User: How does this starting nanobody sit on its target, an EthD domain-containing protein from Pseudonocardiaceae?

Target: MIKYIALYRRPSDPDFDARYLASHLPLVAKTPGLVRTELGRVTRTYLPGFLGDAEPHLIAEMYFESHESMRAALRTPEWKAAGENLAEIGGIELVAMFAAEILDYSAPDADR

Nanobody: QVQLQESGGGLVQPGGSLRLSCAASGRLSGAAAASWFRQAPGKEREFVAVASWTFKLTFYADSVQGRFTVSRDDAKNTVYLQMNSLKPEDTAVYYCAIYRPPGSPTDASYWGQGTQVTVSA

Modelled complex:
């Protein structure tokens, strides 16, 4: 299972979150091969500095079965339309995007 | 033409409650989300809350979390802001905005005249 991750820094436009929910997420949801999306609102930064003076604001995690499935999905018209909408609402200037493999691990066998 | 009307503001004592309404005249079929903002004298407009009809999702500015609640009436395309435990710091003109989904002919995000909320002893 692969995650395509979009990490947004704080927007200057107070409308960004509403436009993201109203126009962007519905377009993302149409993407063929997308298993699910998880959206997290950042509530606190514990160790600042990675983003310079910017604060993390929102994280979207899009799940795909494999790298092949993800690459195929990224070439679809639906994904391209979502990307164009993201630019229209000012999200491209706020976002870092990357893919990550989900590593299945078990906690050490500690007494429960 | 679609217009937004905010209503329900007024004068209230600290600790009191008010319920604001955001409704459009005419049709808002296909509206996907609504938000609330407020502006106090001499300050910039700030985000208060957002609600999505599509995703059944709401979230709030930290300053109002736990005191304010957004609700909606899907049949009326109306969003409400229930404001409880009001404080003098909540004094402002409150505005709503309505957002359309992608592919709509126009961006129907409107701001009405606002409704004044005044919290004072």
């Amino acid at each position: 299972m692969i995650k395509y991750i979009a990490l947004y820094r704080r927007p200057s436009d107070p409308d960004f979150d509403a436009r993201y929910l109203a126009s962007h997420l519905p377009l993302v949801a149409k993407t063929p091969g997308l298993v699910r999306t998880e959206l997290g609102r950042v509530t606190r930064t514990y160790l600042p500095g990675f983003l310079g003076d910017a604060e993390p604001h929102l994280i979207a995690e899009m799940y795909f079965e494999s790298h092949e499935s993800m690459r195929a999905a990224l070439r679809t018209p639906e994904w391209k339309a979502a990307g164009e909408n993201l630019a229209e609402i000012g999200g491209i200037e706020l976002v870092a995007m990357f893919a990550a493999e989900i590593l299945d691990y078990s906690a050490p066998d500690a007494d429960r | 033409q679609v217009q937004l009307q905010e209503s329900g503001g007024g004068l209230v004592q600290p600790g009191g409650s008010l319920r604001l309404s955001c409704a459009a005249s005419g049709r808002l079929s296909g509206a996907a989300a609504a938000s609330w903002f407020r502006q106090a004298p001499g300050k910039e407009r700030e985000f208060v809350a957002v609600a999505s009809w599509t995703f059944k999702l709401t979230f709030y500015a930290d300053s109002v979390q736990g005191r304010f609640t957004v609700s909606r009436d899907d049949a009326k395309n109306t969003v409400y802001l229930q404001m409880n435990s009001l404080k003098p710091e909540d004094t402002a003109v409150y505005y709503c905005a309505i957002y359309r989904p992608p592919g709509s002919p126009t961006d129907a995000s409107y701001w009405g005249q606002g409704t004044q909320v005044t919290v004072s002893a």

Advisor: It lies along the target's helical stretch from Asp15 to Pro26. Binder CDR2 covers target Leu21, Leu25 and Pro26, CDR1 meets target Ala22, and Tyr99 of CDR3 hydrogen-bonds to target Asp15. Binder Asp62 and Asp107 form salt bridges with target Arg41 and Arg19, respectively.

All structures and binding effects here are computed, not measured. Numbering is sequential along each chain, with no antibody scheme. Each mutant is made from and compared with the template, the best binder so far.

User: What does glutamate in place of Phe59 do?

Advisor: Predicted binding is reduced. This CDR2 ring rests against target Asp17, Leu21 and Arg41, and the mutant has no reliable pose. Glutamate probably loses nonpolar packing and may repel that aspartate.

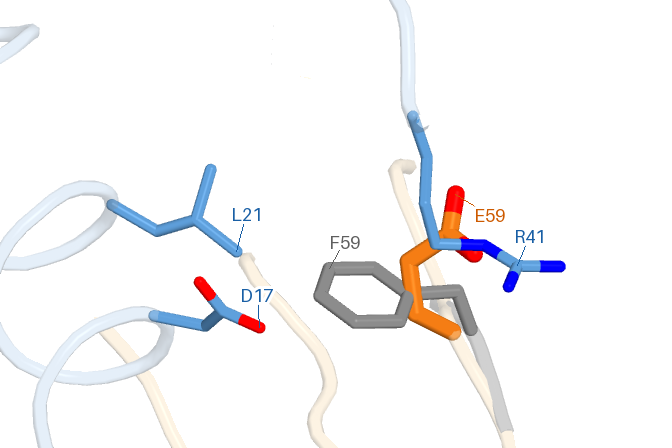
Glutamate (orange) in place of Phe59 (gray), overlaid on the template's pose, with target Asp17, Leu21 and Arg41 (blue). The close-ups each come from a single predicted structure, whose polar contacts are dashed; the text counts only contacts that most of the models share.

User: And tryptophan in place of Phe55, with valine in place of Pro102?

Advisor: The pair underperforms in silico. Binder Phe55 covers target Leu25 and Pro26, while Pro102 in CDR3 meets target Ser23, Pro26 and Leu27. The mutant's placement is uncertain, and neither mutation can be singled out.

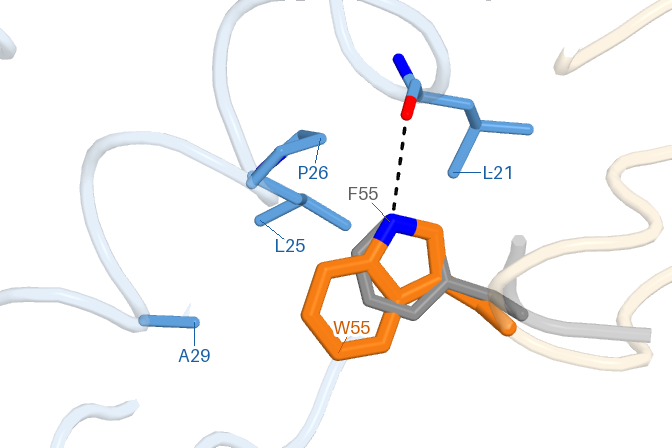
Tryptophan in place of Phe55, with target Leu21, Leu25 and Pro26.

User: What about lysine in place of Phe59?

Advisor: This also reduces predicted binding, and no dependable pose replaces the ring's contacts with target Asp17, Leu21 and Arg41. Since both charges do worse, losing the aromatic surface is the likely shared cause.

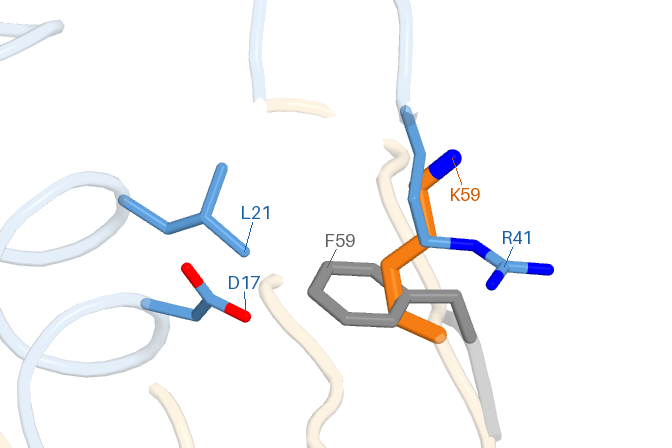
Lysine in place of Phe59, overlaid on the template's pose, with target Asp17, Leu21 and Arg41.

User: Valine in place of Pro101?

Advisor: It underperforms in silico. This CDR3 proline only grazes target Ala22, yet the mutant cannot be placed with confidence. Contacts explain little here, though proline may help shape the loop.

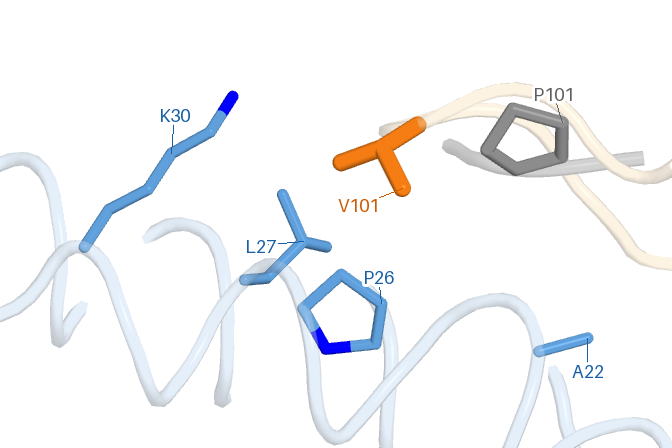
Valine in place of Pro101, with target Ala22, Pro26 and Leu27.

User: Aspartate in place of Leu57, plus lysine in place of Ser109?

Advisor: Predicted binding is reduced, with no clear pose. Binder Leu57 lies against target Leu21, and binder Ser109 brushes target Arg19. A carboxylate beside leucine or a lysine beside arginine could each be unfavorable.

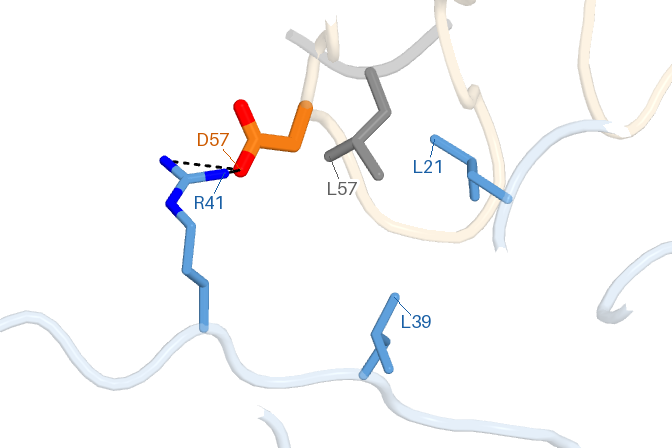
Aspartate in place of Leu57, with target Leu21, Leu39 and Arg41.

User: How does valine in place of Ala33 fare?

Advisor: It outperforms the starting design in silico and becomes the template. At this CDR1 position alanine reaches only target Ala22, whereas valine also meets Ala18 and Leu21, probably filling space over the helix's nonpolar face. Elsewhere, binder Arg45 gains a salt bridge to target Asp15, and binder Ala32 leaves target Ala22.

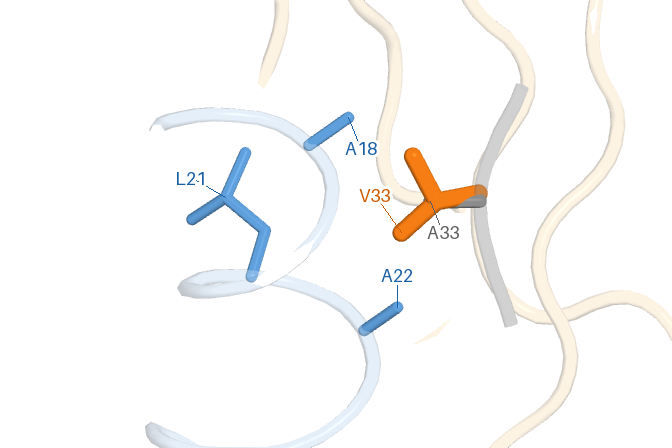
Valine in place of Ala33, with target Ala18, Leu21 and Ala22.

User: Isoleucine in place of Phe55?

Advisor: Predicted binding is greatly reduced. The ring covers target Leu25 and Pro26, while the mutant finds no convincing pose. Isoleucine is hydrophobic too, so phenylalanine's particular size and shape appear to matter.

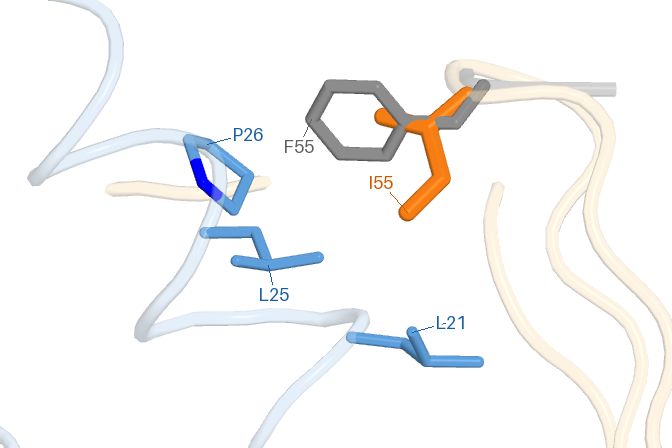
Isoleucine in place of Phe55, with target Leu21, Leu25 and Pro26.

User: And phenylalanine in place of Tyr99?

Advisor: Predicted binding is improved, and the mutation is kept. In the template, tyrosine touches target Ala18, Arg19 and Ala22 but lacks its original hydrogen bond. Phenylalanine sits against target Asp15, Ala18 and Arg19, and binder Gln65 gains a hydrogen bond to target Arg41. Dropping the hydroxyl may let the ring settle better.

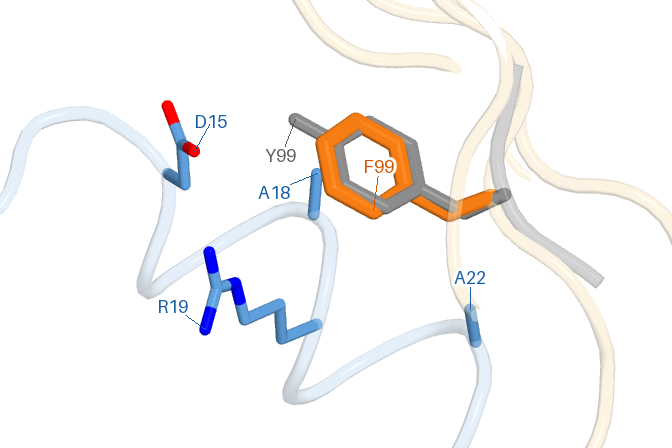
Phenylalanine in place of Tyr99, with target Asp15, Ala18, Arg19 and Ala22.

User: What about arginine in place of both Val50 and Phe99, with phenylalanine in place of Arg100?

Advisor: This mutant underperforms by a wide margin in silico, and its pose is unresolved. Binder Val50 covers target Ala18 and Leu21, binder Phe99 meets target Asp15, Ala18 and Arg19, and binder Arg100 skims target Ala22 and Ser23. Long, charged arginines plausibly disrupt the packing, but the effects cannot be separated.

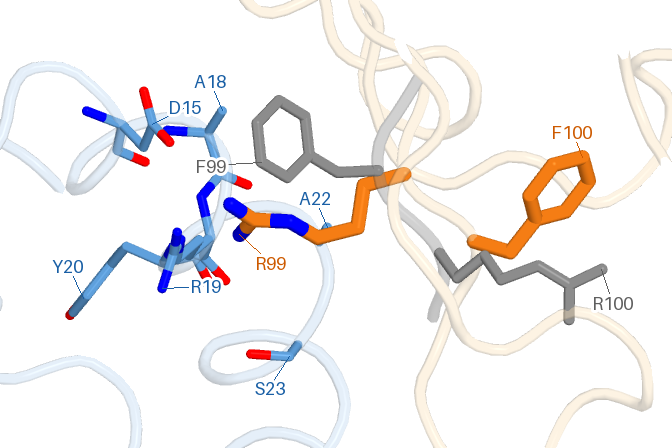
Arginine in place of Phe99 and phenylalanine in place of Arg100, overlaid on the template's pose, with target Asp15, Ala18, Arg19 and Ala22.

User: Aspartate in place of Ala32, alanine in place of Pro101 and glycine in place of Pro105?

Advisor: Together they improve predicted binding, and all enter the template. Binder positions 32 and 105 make no lasting target contact before or after. Binder Ala101 grazes target Ala22, as proline does, and also Ser23. These contacts do not explain the gain.

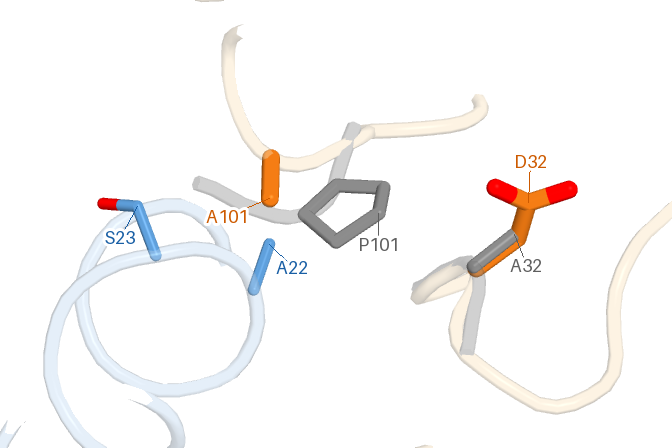
Alanine in place of Pro101 and aspartate in place of Ala32, with target Ala22 and Ser23.

User: Tyrosine in place of Phe99, with serine in place of Asp107?

Advisor: Predicted binding is sharply reduced. Tyrosine trades packing against target Asp15 for a hydrogen bond and adds contact with target Ala22. Binder Asp107 has no stable partner in this template, and serine only brushes target Arg19, Ala22 and Ser23. The result fits the earlier preference for phenylalanine, although serine may contribute.

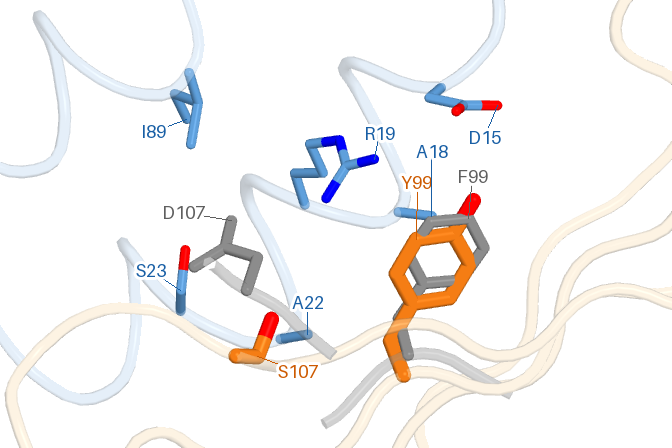
Tyrosine in place of Phe99 and serine in place of Asp107, with target Asp15, Ala18, Arg19 and Ala22.

User: Arginine in place of Thr54, with valine in place of Asp107?

Advisor: This pair outperforms the template in silico and is carried forward. Neither old residue engages the target consistently, whereas the arginine leans on target Pro26 and the valine on target Arg19. Both may add useful packing through their aliphatic carbons, so neither gets sole credit.

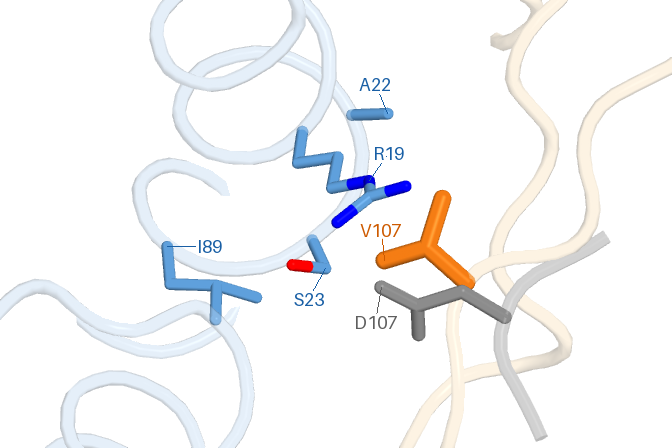
Valine in place of Asp107, with target Arg19, Ala22, Ser23 and Ile89.

User: Alanine in place of Ser52?

Advisor: Predicted binding is essentially unchanged, so serine stays. Either small CDR2 residue touches target Leu21, suggesting the hydroxyl adds little.

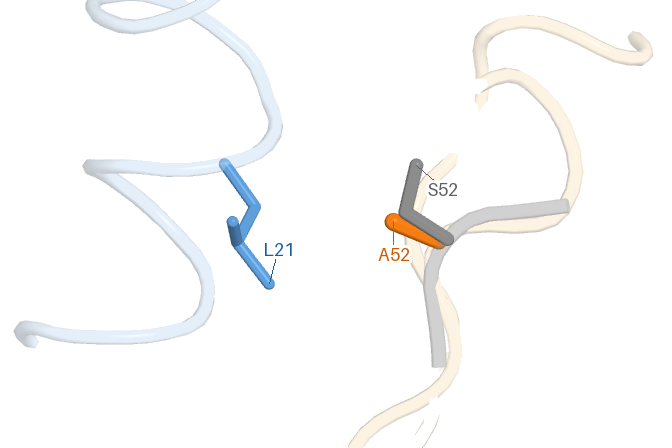
Alanine in place of Ser52, with target Leu21.

User: What does glutamate in place of Gly103 do?

Advisor: It roughly matches the template in silico and is not kept. Neither residue holds a target contact from this CDR3 position. Binder Thr106 gains packing against target Glu88, without evident benefit.

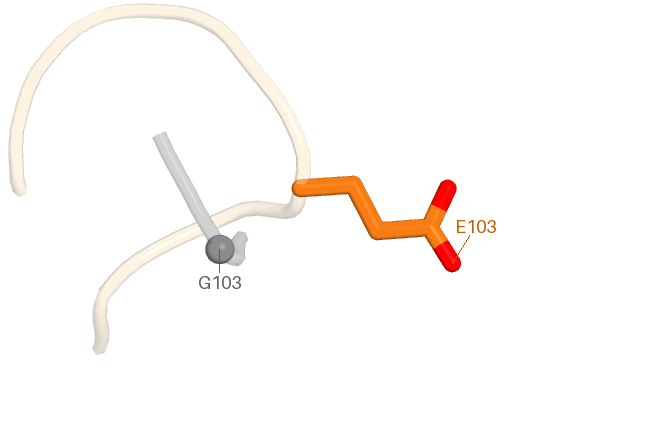
Glutamate in place of Gly103, with no target residue close enough to draw.

User: And aspartate in place of Gly103?

Advisor: Predicted binding is again about unchanged, and the template stands. Like glycine, the shorter acid finds no regular partner on the target.

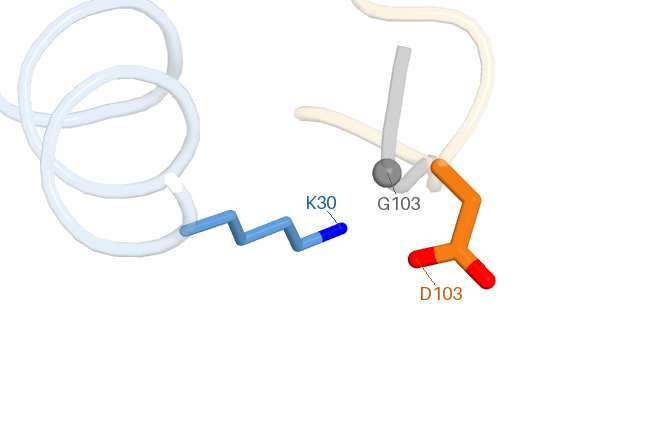
Aspartate in place of Gly103, with target Lys30.

User: Isoleucine in place of Leu57, proline in place of Gly103 and serine in place of Thr106?

Advisor: The mutant is about level in silico and is not adopted. Leucine lightly touches target Leu21, Leu25 and Leu39, while isoleucine rests on Leu21. Binder position 103 stays disengaged. Serine keeps a hydrogen bond to target Glu88, though threonine's backbone bond is absent. The contacting residues retain their chemical character, which may explain the tolerance.

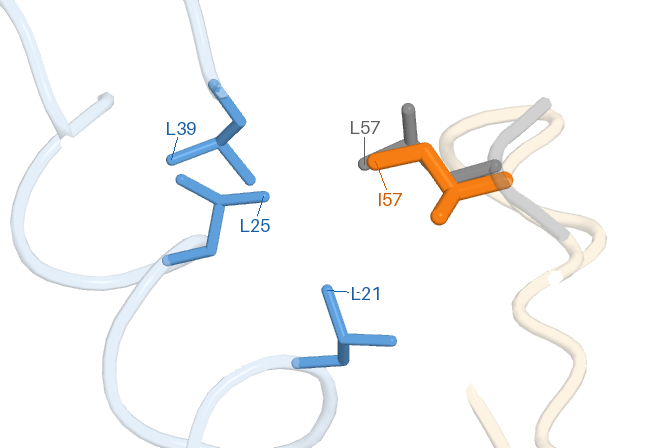
Isoleucine in place of Leu57, with target Leu21, Leu25 and Leu39.

User: Tyrosine in place of Gly103?

Advisor: There is no clear change in predicted binding, so glycine remains. Even this large ring makes no persistent contact, suggesting the position lies outside the working interface.

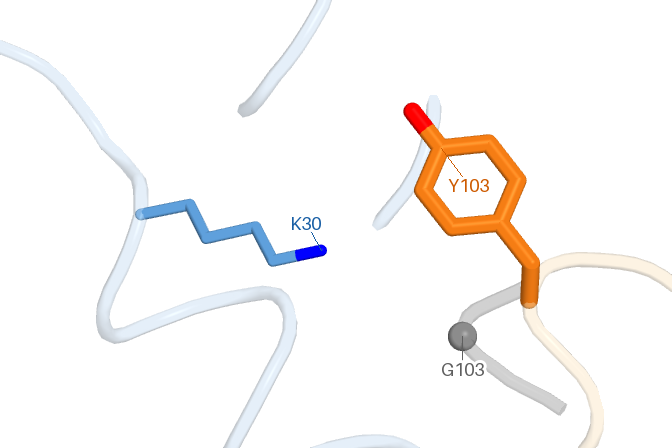
Tyrosine in place of Gly103, with target Lys30.

User: What about serine in place of Thr106 alone?

Advisor: Predicted binding is effectively unchanged, and threonine stays. Both residues hydrogen-bond to target Glu88, including through the backbone, so threonine's methyl group seems dispensable.

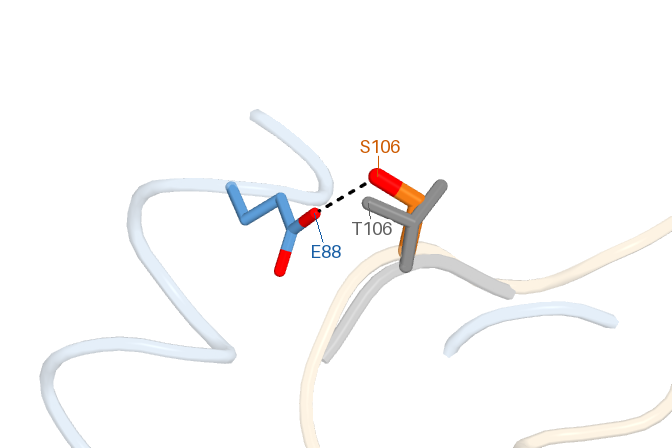
Serine in place of Thr106, with target Glu88.

User: Glutamate in place of Leu57?

Advisor: It underperforms heavily in silico. Leucine only skims target Leu21, Leu25 and Leu39, whereas glutamate presses against Leu21 and Leu39, and binder Trp111 loses contact with target Asp15. Burying a charge among leucines is probably costly, consistent with the earlier mutants containing aspartate or isoleucine here.

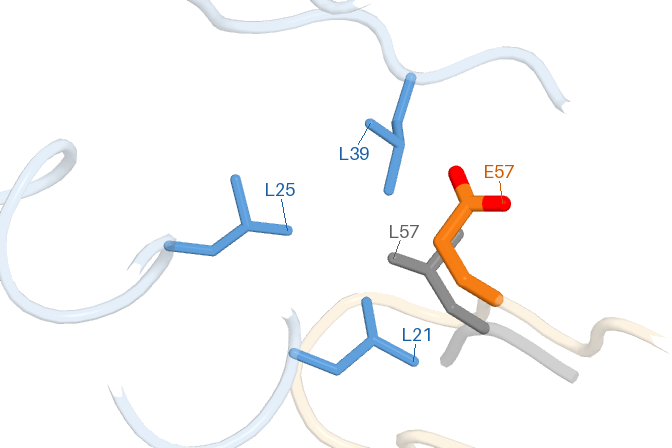
Glutamate in place of Leu57, with target Leu21, Leu25 and Leu39.

User: Which design comes out best?

Advisor: The current template, which far outperforms the start in silico and has a confidently predicted interface. Its new residues are Asp32, Val33, Arg54, Phe99, Ala101, Gly105 and Val107.

Final nanobody: QVQLQESGGGLVQPGGSLRLSCAASGRLSGADVASWFRQAPGKEREFVAVASWRFKLTFYADSVQGRFTVSRDDAKNTVYLQMNSLKPEDTAVYYCAIFRAPGSGTVASYWGQGTQVTVSA

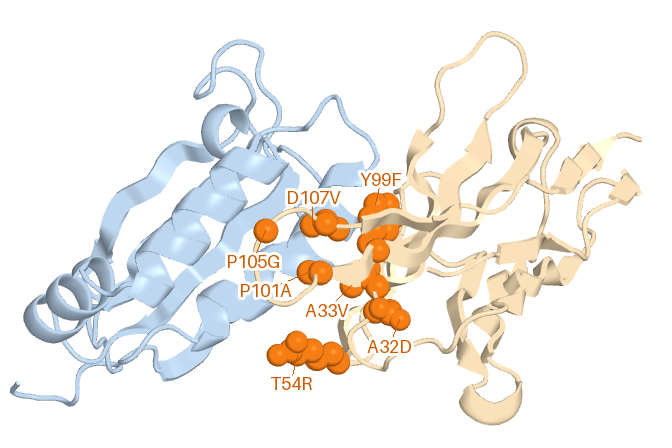
The final complex, with the target pale blue, the binder pale orange and side chains that differ from the start as orange spheres.

User: So what does this target want from a binder?

Advisor: The predictions favor close nonpolar cover of target Ala18, Leu21 and Ala22, supplied by binder Val33 and Val50. Around them, they favor phenylalanine at binder position 55 over target Leu25 and Pro26, at 59 over target Asp17, Leu21 and Arg41, and at 99 over target Asp15, Ala18 and Arg19.

Polar contacts complete the modelled interface: binder Arg45 with target Asp15, binder Asp62 with target Arg41, and threonine or serine at binder 106 with target Glu88. The salt bridges are not tested directly, nor is the packing of framework Phe37 and Trp111. Binder Arg54 and Val107 are supported only as a pair, and Asp32, Ala101 and Gly105 only as a group. Binder position 52 accepts serine or alanine, and 103 tolerates varied side chains.

The predictions disfavor an acid at binder 57, either charge at 59, isoleucine at 55 and valine at 101. Combined mutants also suggest caution with tryptophan at 55 and arginine at 50 or 99.